Student: A phenylalanine sits among the acidic and aliphatic side chains of this helical site. What protein does it belong to, and what faces it?

Tutor: The target is a DUF3791 domain-containing protein from Prevotellaceae, possibly just one domain of it, and the binder is a nanobody. Every structure and effect on binding here is computed, not measured.

Student: The target sequence is MDKIRYINMCITQFGKAFGMPSDMSFNYLKEHKALDFIDECYAAEHLLSLDDAIHDMLIISRRNGGTI

The starting nanobody is DVQLVESGGGLVQPGGSLRLSCAASGRTISTDVVGWFRQAPGKAREFVVAISPSGSTYDAVSLEGRFTISRDNAKNTVYLQINSLRPEDTAVYYCASSRLRLLLRSGSEELWDYWGQGTLVTVSS

Co-folded model of the target and the binder:
Amino acid sequence: MDKIRYINMCITQFGKAFGMPSDMSFNYLKEHKALDFIDECYAAEHLLSLDDAIHDMLIISRRNGGTI
Amino acid sequence: DVQLVESGGGLVQPGGSLRLSCAASGRTISTDVVGWFRQAPGKAREFVVAISPSGSTYDAVSLEGRFTISRDNAKNTVYLQINSLRPEDTAVYYCASSRLRLLLRSGSEELWDYWGQGTLVTVSS
């Protein structure tokens, strides 16, 4: 799985987990630096769990001003 | 209080091996990313290797596979095996952990929540 497809899946799955459409999920994650984090930490997609990415995106967002 | 305590450092000859230990207390680190950093005199601290909660490992490419990390969750301890030691491996070695689950590749120190005090490895004849 390439990086852009993986990041799009993270955005969509984060939105599903927290009850927001994908565009709101993207804006939330971008504003709170969670997309920058995933971009930095990306490895081959078979080594990265979406559940772990959602967990970490929530933590990173909260550290950077996120409210959910 | 969360503490990480490194041990196993010492004086070794080139070509030798050492195993460093990082014993954690105050929290269970089985769900953490744990990594090793090192700092040679007069240099910035640099990333060495990390292990994720799922068991995936990642090491700095420049180390040529000489550094192997392993985890013993029953002992709440992580190990760094250093083989084929060279004088340039002389450094203080630090253990660090993060509640983040993804393998941390960047070496960005602000992503790591807890740090040990370090253990000195000296490689000389």
């Amino acid at each position: 799985m390439d990086k852009i497809r993986y990041i799009n899946m993270c955005i969509t799955q984060f939105g599903k987990a927290f009850g927001m459409p994908s565009d709101m999920s993207f804006n939330y994650l971008k504003e709170h630096k969670a997309l920058d984090f995933i971009d930095e930490c990306y490895a081959a997609e078979h080594l990265l769990s979406l559940d772990d990415a959602i967990h970490d995106m929530l933590i990173i967002s909260r550290r950077n001003g996120g409210t959910i | 209080d969360v503490q990480l305590v490194e041990s196993g450092g010492g004086l070794v000859q080139p070509g030798g091996s050492l195993r460093l230990s990082c014993a954690a207390s105050g929290r269970t680190i089985s769900t953490d990313v744990v990594g090793w950093f090192r700092q040679a005199p007069g240099k910035a601290r640099e990333f060495v290797v990390a292990i994720s909660p799922s068991g995936s490992t990642y090491d700095a490419v420049s180390l040529e596979g000489r550094f192997t990390i392993s985890r013993d969750n029953a002992k709440n301890t992580v190990y760094l095996q250093i083989n084929s030691l060279r004088p340039e491996d002389t450094a203080v070695y630090y253990c660090a952990s993060s509640r983040l689950r993804l393998l941390l590749r960047s070496g960005s120190e602000e992503l790591w929540d807890y740090w040990g005090q370090g253990t000195l490895v000296t490689v000389s004849s």

How do they meet?

Tutor: Through the nanobody's CDR3 loop. Numbering runs sequentially along each chain, not by an antibody scheme. Residues from 98 to 113 belong to CDR3, and lower numbers are the target's unless I say otherwise.

That phenylalanine, F37, touches L100, L102 and L111. R101 and D113 form salt bridges with D52 and R63. The backbones of R101 and L102 hydrogen-bond to D56, and S106 and S108 hydrogen-bond to E40.

Student: What happens with R99N and L100T?

Tutor: A large predicted loss, with no reliable pose. R99 only grazes the target, but L100 lies against F37, D56, I59 and I60. Shorter, more polar threonine probably covers that largely hydrophobic patch poorly, though the replacements aren't separated.

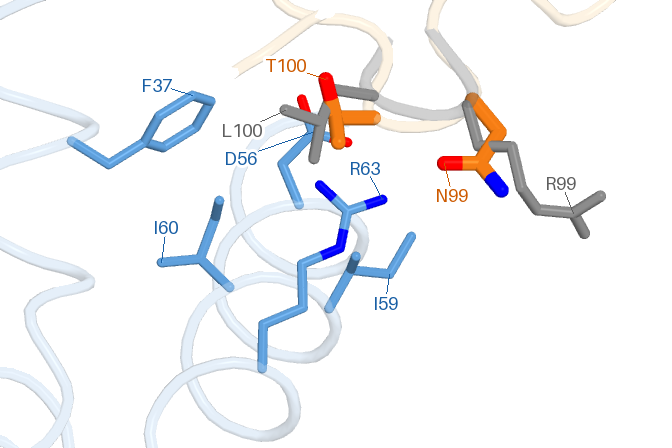
L100T and R99N overlaid on the earlier pose near F37, I59 and I60, with old side chains gray, new ones orange and target residues blue. Each close-up shows one of several predicted models, with close polar atoms joined by dashes; the text goes by what most predictions agree on, which may be fewer bonds.

Student: And L102F with D113N?

Tutor: The calculation strongly disfavors them and cannot place the binder confidently. Phenylalanine adds bulk where L102 meets F37, D52, A53 and D56, while asparagine removes the charge that pairs with R63. Either could matter.

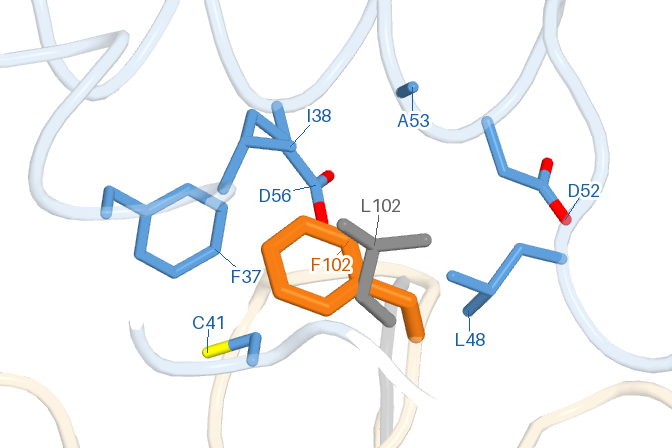
L102F overlaid on the earlier pose near F37, D52 and D56.

Student: What about L102I and R105D?

Tutor: Predicted affinity falls sharply, and the pose becomes uncertain. Isoleucine branches close to the backbone that bonds to D56. R105 only brushes A43, but aspartate brings negative charge toward an acidic surface, which may be costly.

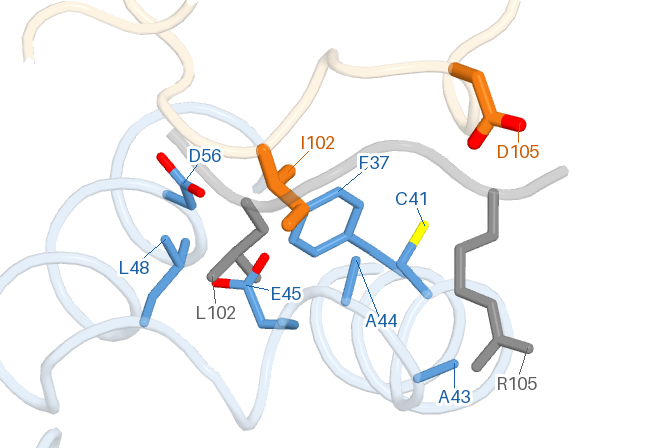
L102I and R105D with F37, A43, E45 and D56.

Student: How do R101S and S106N fare?

Tutor: They underperform badly in silico, without a dependable pose. Serine is too short to reproduce R101's packing against D52 and H55, and cannot form its salt bridge. S106N may also disturb the bond to E40.

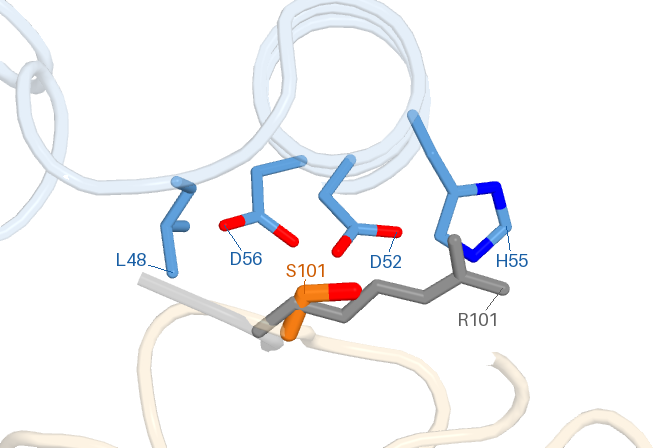
R101S with D52, H55 and D56.

Student: And the binder's S56K, in CDR2, with L100Q?

Tutor: Another large predicted loss, with no trustworthy placement. That serine has no stable target contact, so suspicion falls on glutamine, which would put a polar amide against F37, I59 and I60.

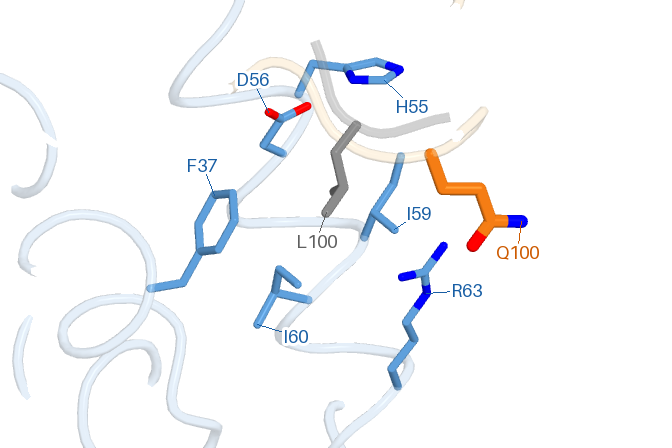
L100Q overlaid on the earlier pose near F37, I59 and I60.

Student: What do L102F, L103I and S108N do?

Tutor: The modelled interface deteriorates. F102 keeps F37 and the backbone bond to D56, but trades D52 and A53 for C41, A44 and E45. Position 103 loses a faint touch on C41, and 108 its bond to E40. Phenylalanine can therefore fit at 102, though this combination isn't favored.

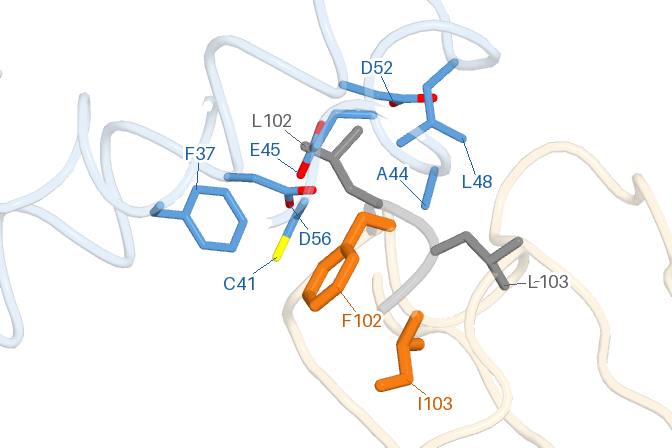
L102F and L103I with F37, C41, A44 and E45.

Student: Suppose we take L100H, L102Y and L111F.

Tutor: That candidate is heavily disfavored by the calculation, and no convincing pose emerges. All three leucines contact F37, and rigid rings, two with polar groups, may not fit around it together.

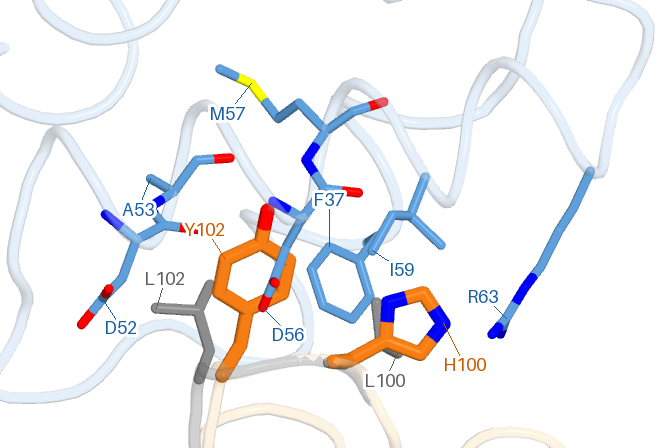
L102Y and L100H overlaid on the earlier pose near F37, D56 and I59.

Student: What about R99E, R101Y and S108A?

Tutor: A predicted gain, and this becomes the best design so far. Where R99 made only glancing contact, E99 forms a salt bridge with R63, rests against I59 and has a backbone hydrogen bond to H55. Y101 gives up the salt bridge to D52 and the hydrogen bond to H55, yet still lies against both and keeps the backbone bond to D56. A108 lets go of E40. Charge matching near R63 is a plausible reason, but no replacement is isolated.

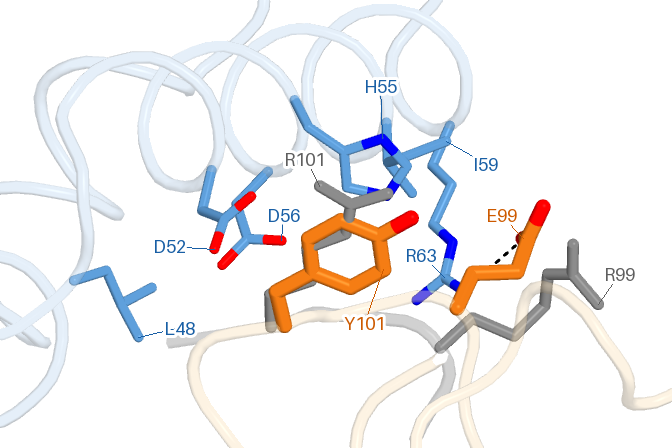
R101Y and R99E with D52, H55, I59 and R63.

Student: From that design, what does L100G do?

Tutor: Predicted affinity drops steeply, and the binder has no settled pose. This single replacement shows that the leucine matters. Glycine removes the side chain covering D56, I59 and I60, and may loosen the loop too.

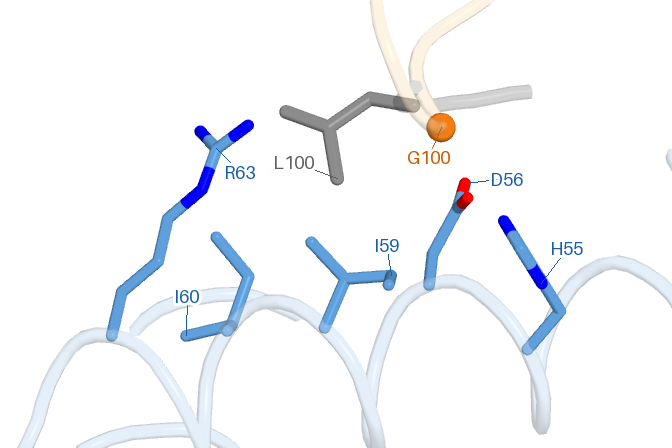
L100G overlaid on the earlier pose near D56, I59 and I60.

Student: And L102V with R105Y?

Tutor: The modelled interface improves, so both carry forward. In the preceding design, L102 has shifted to face F37, C41, A44 and E45, and valine keeps all but C41, along with the bond to D56. Y105 adds L48 to arginine's contacts with A44 and L47, a nonpolar patch that should suit a ring. L100 also gains R63, and L111 regains F37.

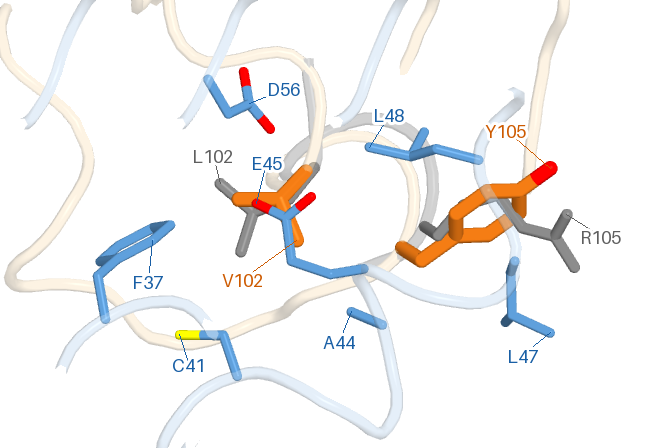
L102V and R105Y with F37, A44, L47 and L48.

Student: What follows from L100W, Y101Q and Y105W?

Tutor: A large predicted loss, leaving the pose unresolved. Tryptophans may be too bulky against I59 and I60 or against L47 and L48, while glutamine removes the ring beside H55. Their shares are unclear.

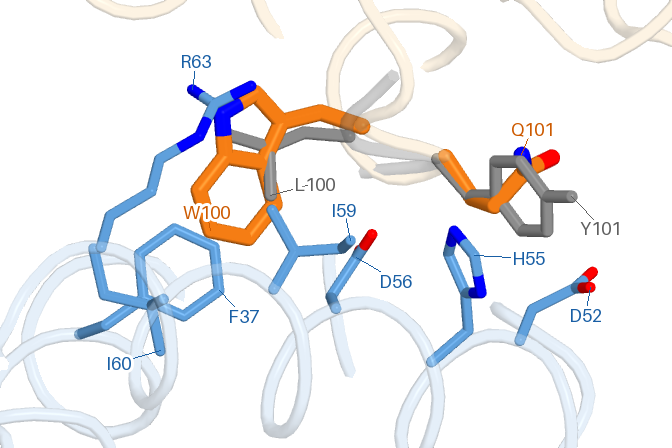
L100W and Y101Q with F37, H55, I59 and I60.

Student: How about Y101R, V102P and Y105F?

Tutor: They fall far behind in silico, with no credible pose. Arginine is accommodated at 101 in the starting design, and F105 merely drops a hydroxyl. Proline is my suspect, since it lacks the backbone NH that probably bonds to D56.

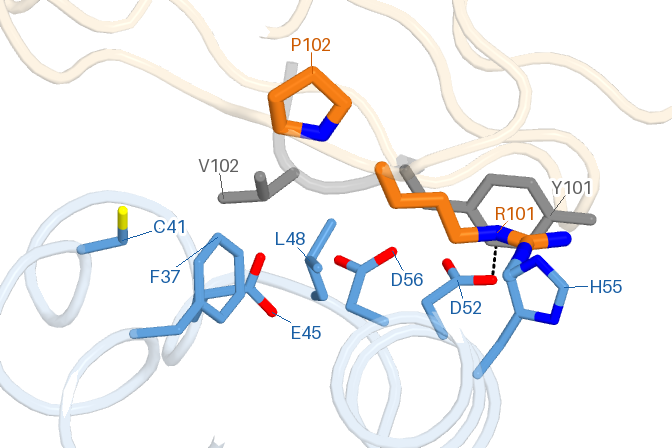
Y101R and V102P with F37, H55 and D56.

Student: And E99D with D113N?

Tutor: Predicted affinity falls. D99 keeps glutamate's contacts, including the salt bridge, but N113 offers R63 only a neutral hydrogen bond. Y101 gains L48, while L111 loses F37. Weaker charge pairing could explain it, as could the shorter reach at 99.

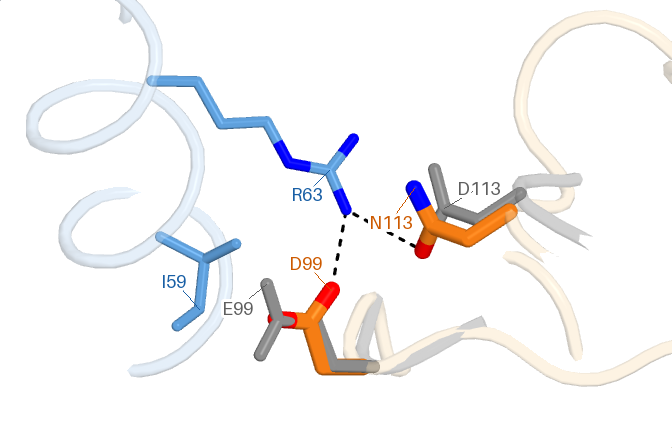
E99D and D113N with I59 and R63.

Student: What do S98D, V102I and Y105L give?

Tutor: The modelled interface deteriorates greatly. Yet D98 turns a marginal contact with R63 into a salt bridge, I102 adds C41, and L105 keeps tyrosine's partners. Only L111's contact with F37 disappears, so the contacts hardly explain the size of the loss.

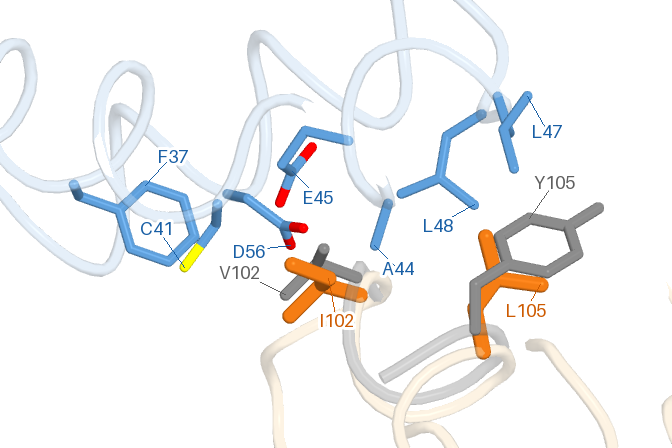
V102I and Y105L with F37, C41, L47 and L48.

Student: What about L103T alone?

Tutor: It is favored by the calculation and joins the best design so far. Neither leucine nor threonine touches the target steadily here, but E99 now packs against R63, and Y101 against L48. The effect seems indirect, perhaps through the loop's shape.

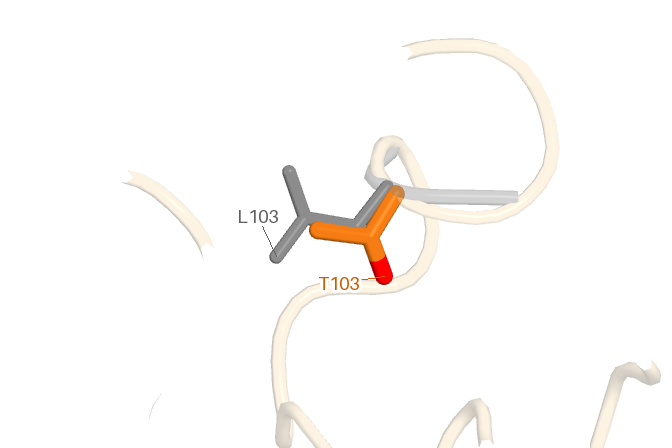
L103T, with no target residue close enough to be drawn.

Student: And Y101F?

Tutor: Predicted affinity is essentially unchanged, and tyrosine stays. Phenylalanine keeps the contacts with L48, D52 and H55 and the backbone bond to D56, suggesting that the hydroxyl contributes little.

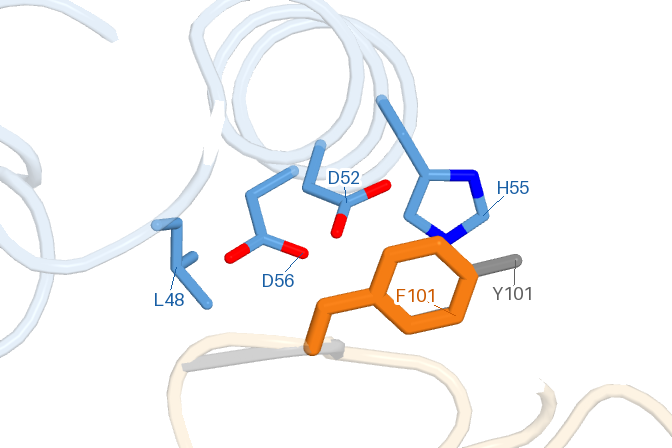
Y101F with L48, D52, H55 and D56.

Student: How do E99Y, Y101Q and D113T fare?

Tutor: They bring a large predicted loss. Q101 retains the ring's partners, but both salt bridges to R63 vanish: Y99 keeps only its backbone bond to H55, and T113 scarcely reaches R63. L100 also loses R63, and V102 and L111 lose F37. The acids may help seat the whole loop.

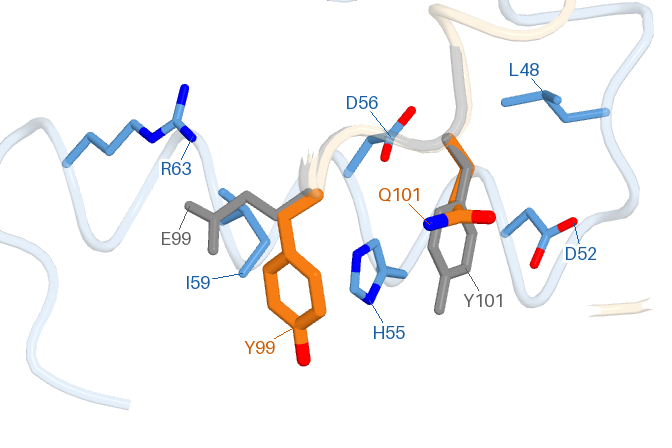
Y101Q and E99Y with D52, H55, I59 and R63.

Student: What about E99D, S106R and D113Y?

Tutor: This candidate underperforms by a wide margin in silico. D99 keeps its salt bridge but stops packing against I59 and R63, and Y113 leans on R63 without pairing charges. R106 only skims E40, C41 and A44, where serine skims A44, and Y105 loses A44. Weaker pairing with R63 is again a plausible cause.

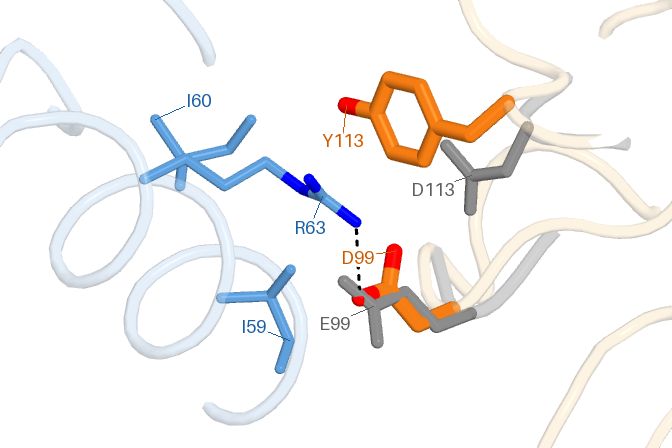
E99D and D113Y with I59, I60 and R63.

Student: And L111Y?

Tutor: The calculation disfavors it. Tyrosine keeps leucine's contact with F37 and adds C41, so no lost contact explains the result. A larger, more polar side chain may simply fit less well.

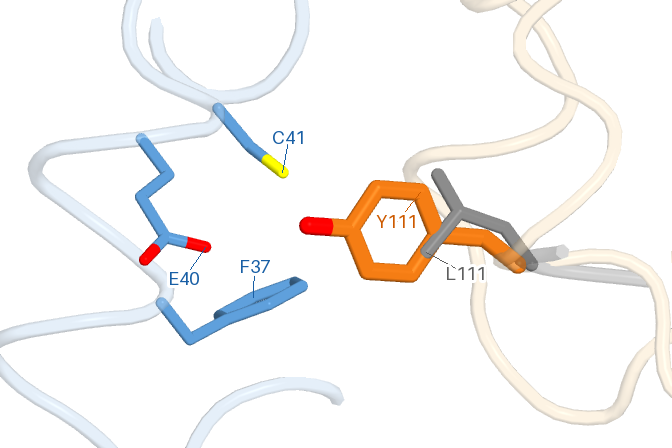
L111Y with F37, E40 and C41.

Student: Which design is best overall?

Tutor: The one carrying R99E, R101Y, L102V, L103T, R105Y and S108A. Its predicted interface is confident and far outperforms the start in silico.

Its sequence is DVQLVESGGGLVQPGGSLRLSCAASGRTISTDVVGWFRQAPGKAREFVVAISPSGSTYDAVSLEGRFTISRDNAKNTVYLQINSLRPEDTAVYYCASSELYVTLYSGAEELWDYWGQGTLVTVSS

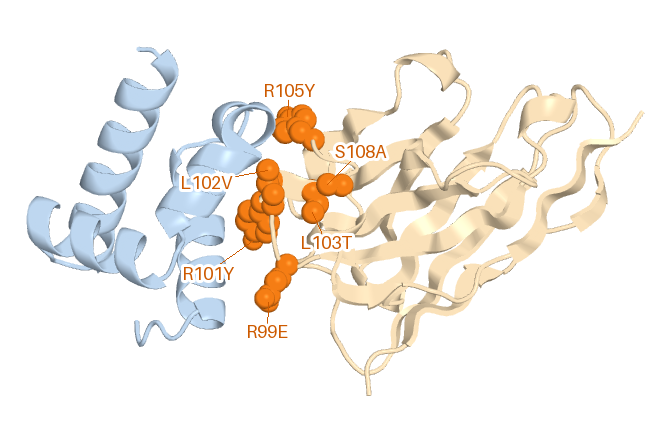
The final complex, with the target pale blue, the binder pale orange and side chains that differ from the start as orange spheres.

Student: So what does this target want from a binder?

Tutor: The predictions favor a CDR3 with compact hydrophobic side chains around F37: leucine at 100, also covering I59 and I60, valine at 102 and leucine at 111. They favor tyrosine or phenylalanine at 101 against L48, D52 and H55, and tyrosine at 105 over A44, L47 and L48. The backbone at 101 and 102 should stay free to bond to D56, while glutamate at 99 and aspartate at 113 pair with R63. Threonine is preferred to leucine at 103, away from the target.

The clearest things to avoid are glycine at 100 and tyrosine at 111. Polar or bulky residues at 100, proline at 102 and neutral residues at 113 also look unfavorable, though they appear only alongside other replacements. Extra contacts alone do not ensure a predicted gain.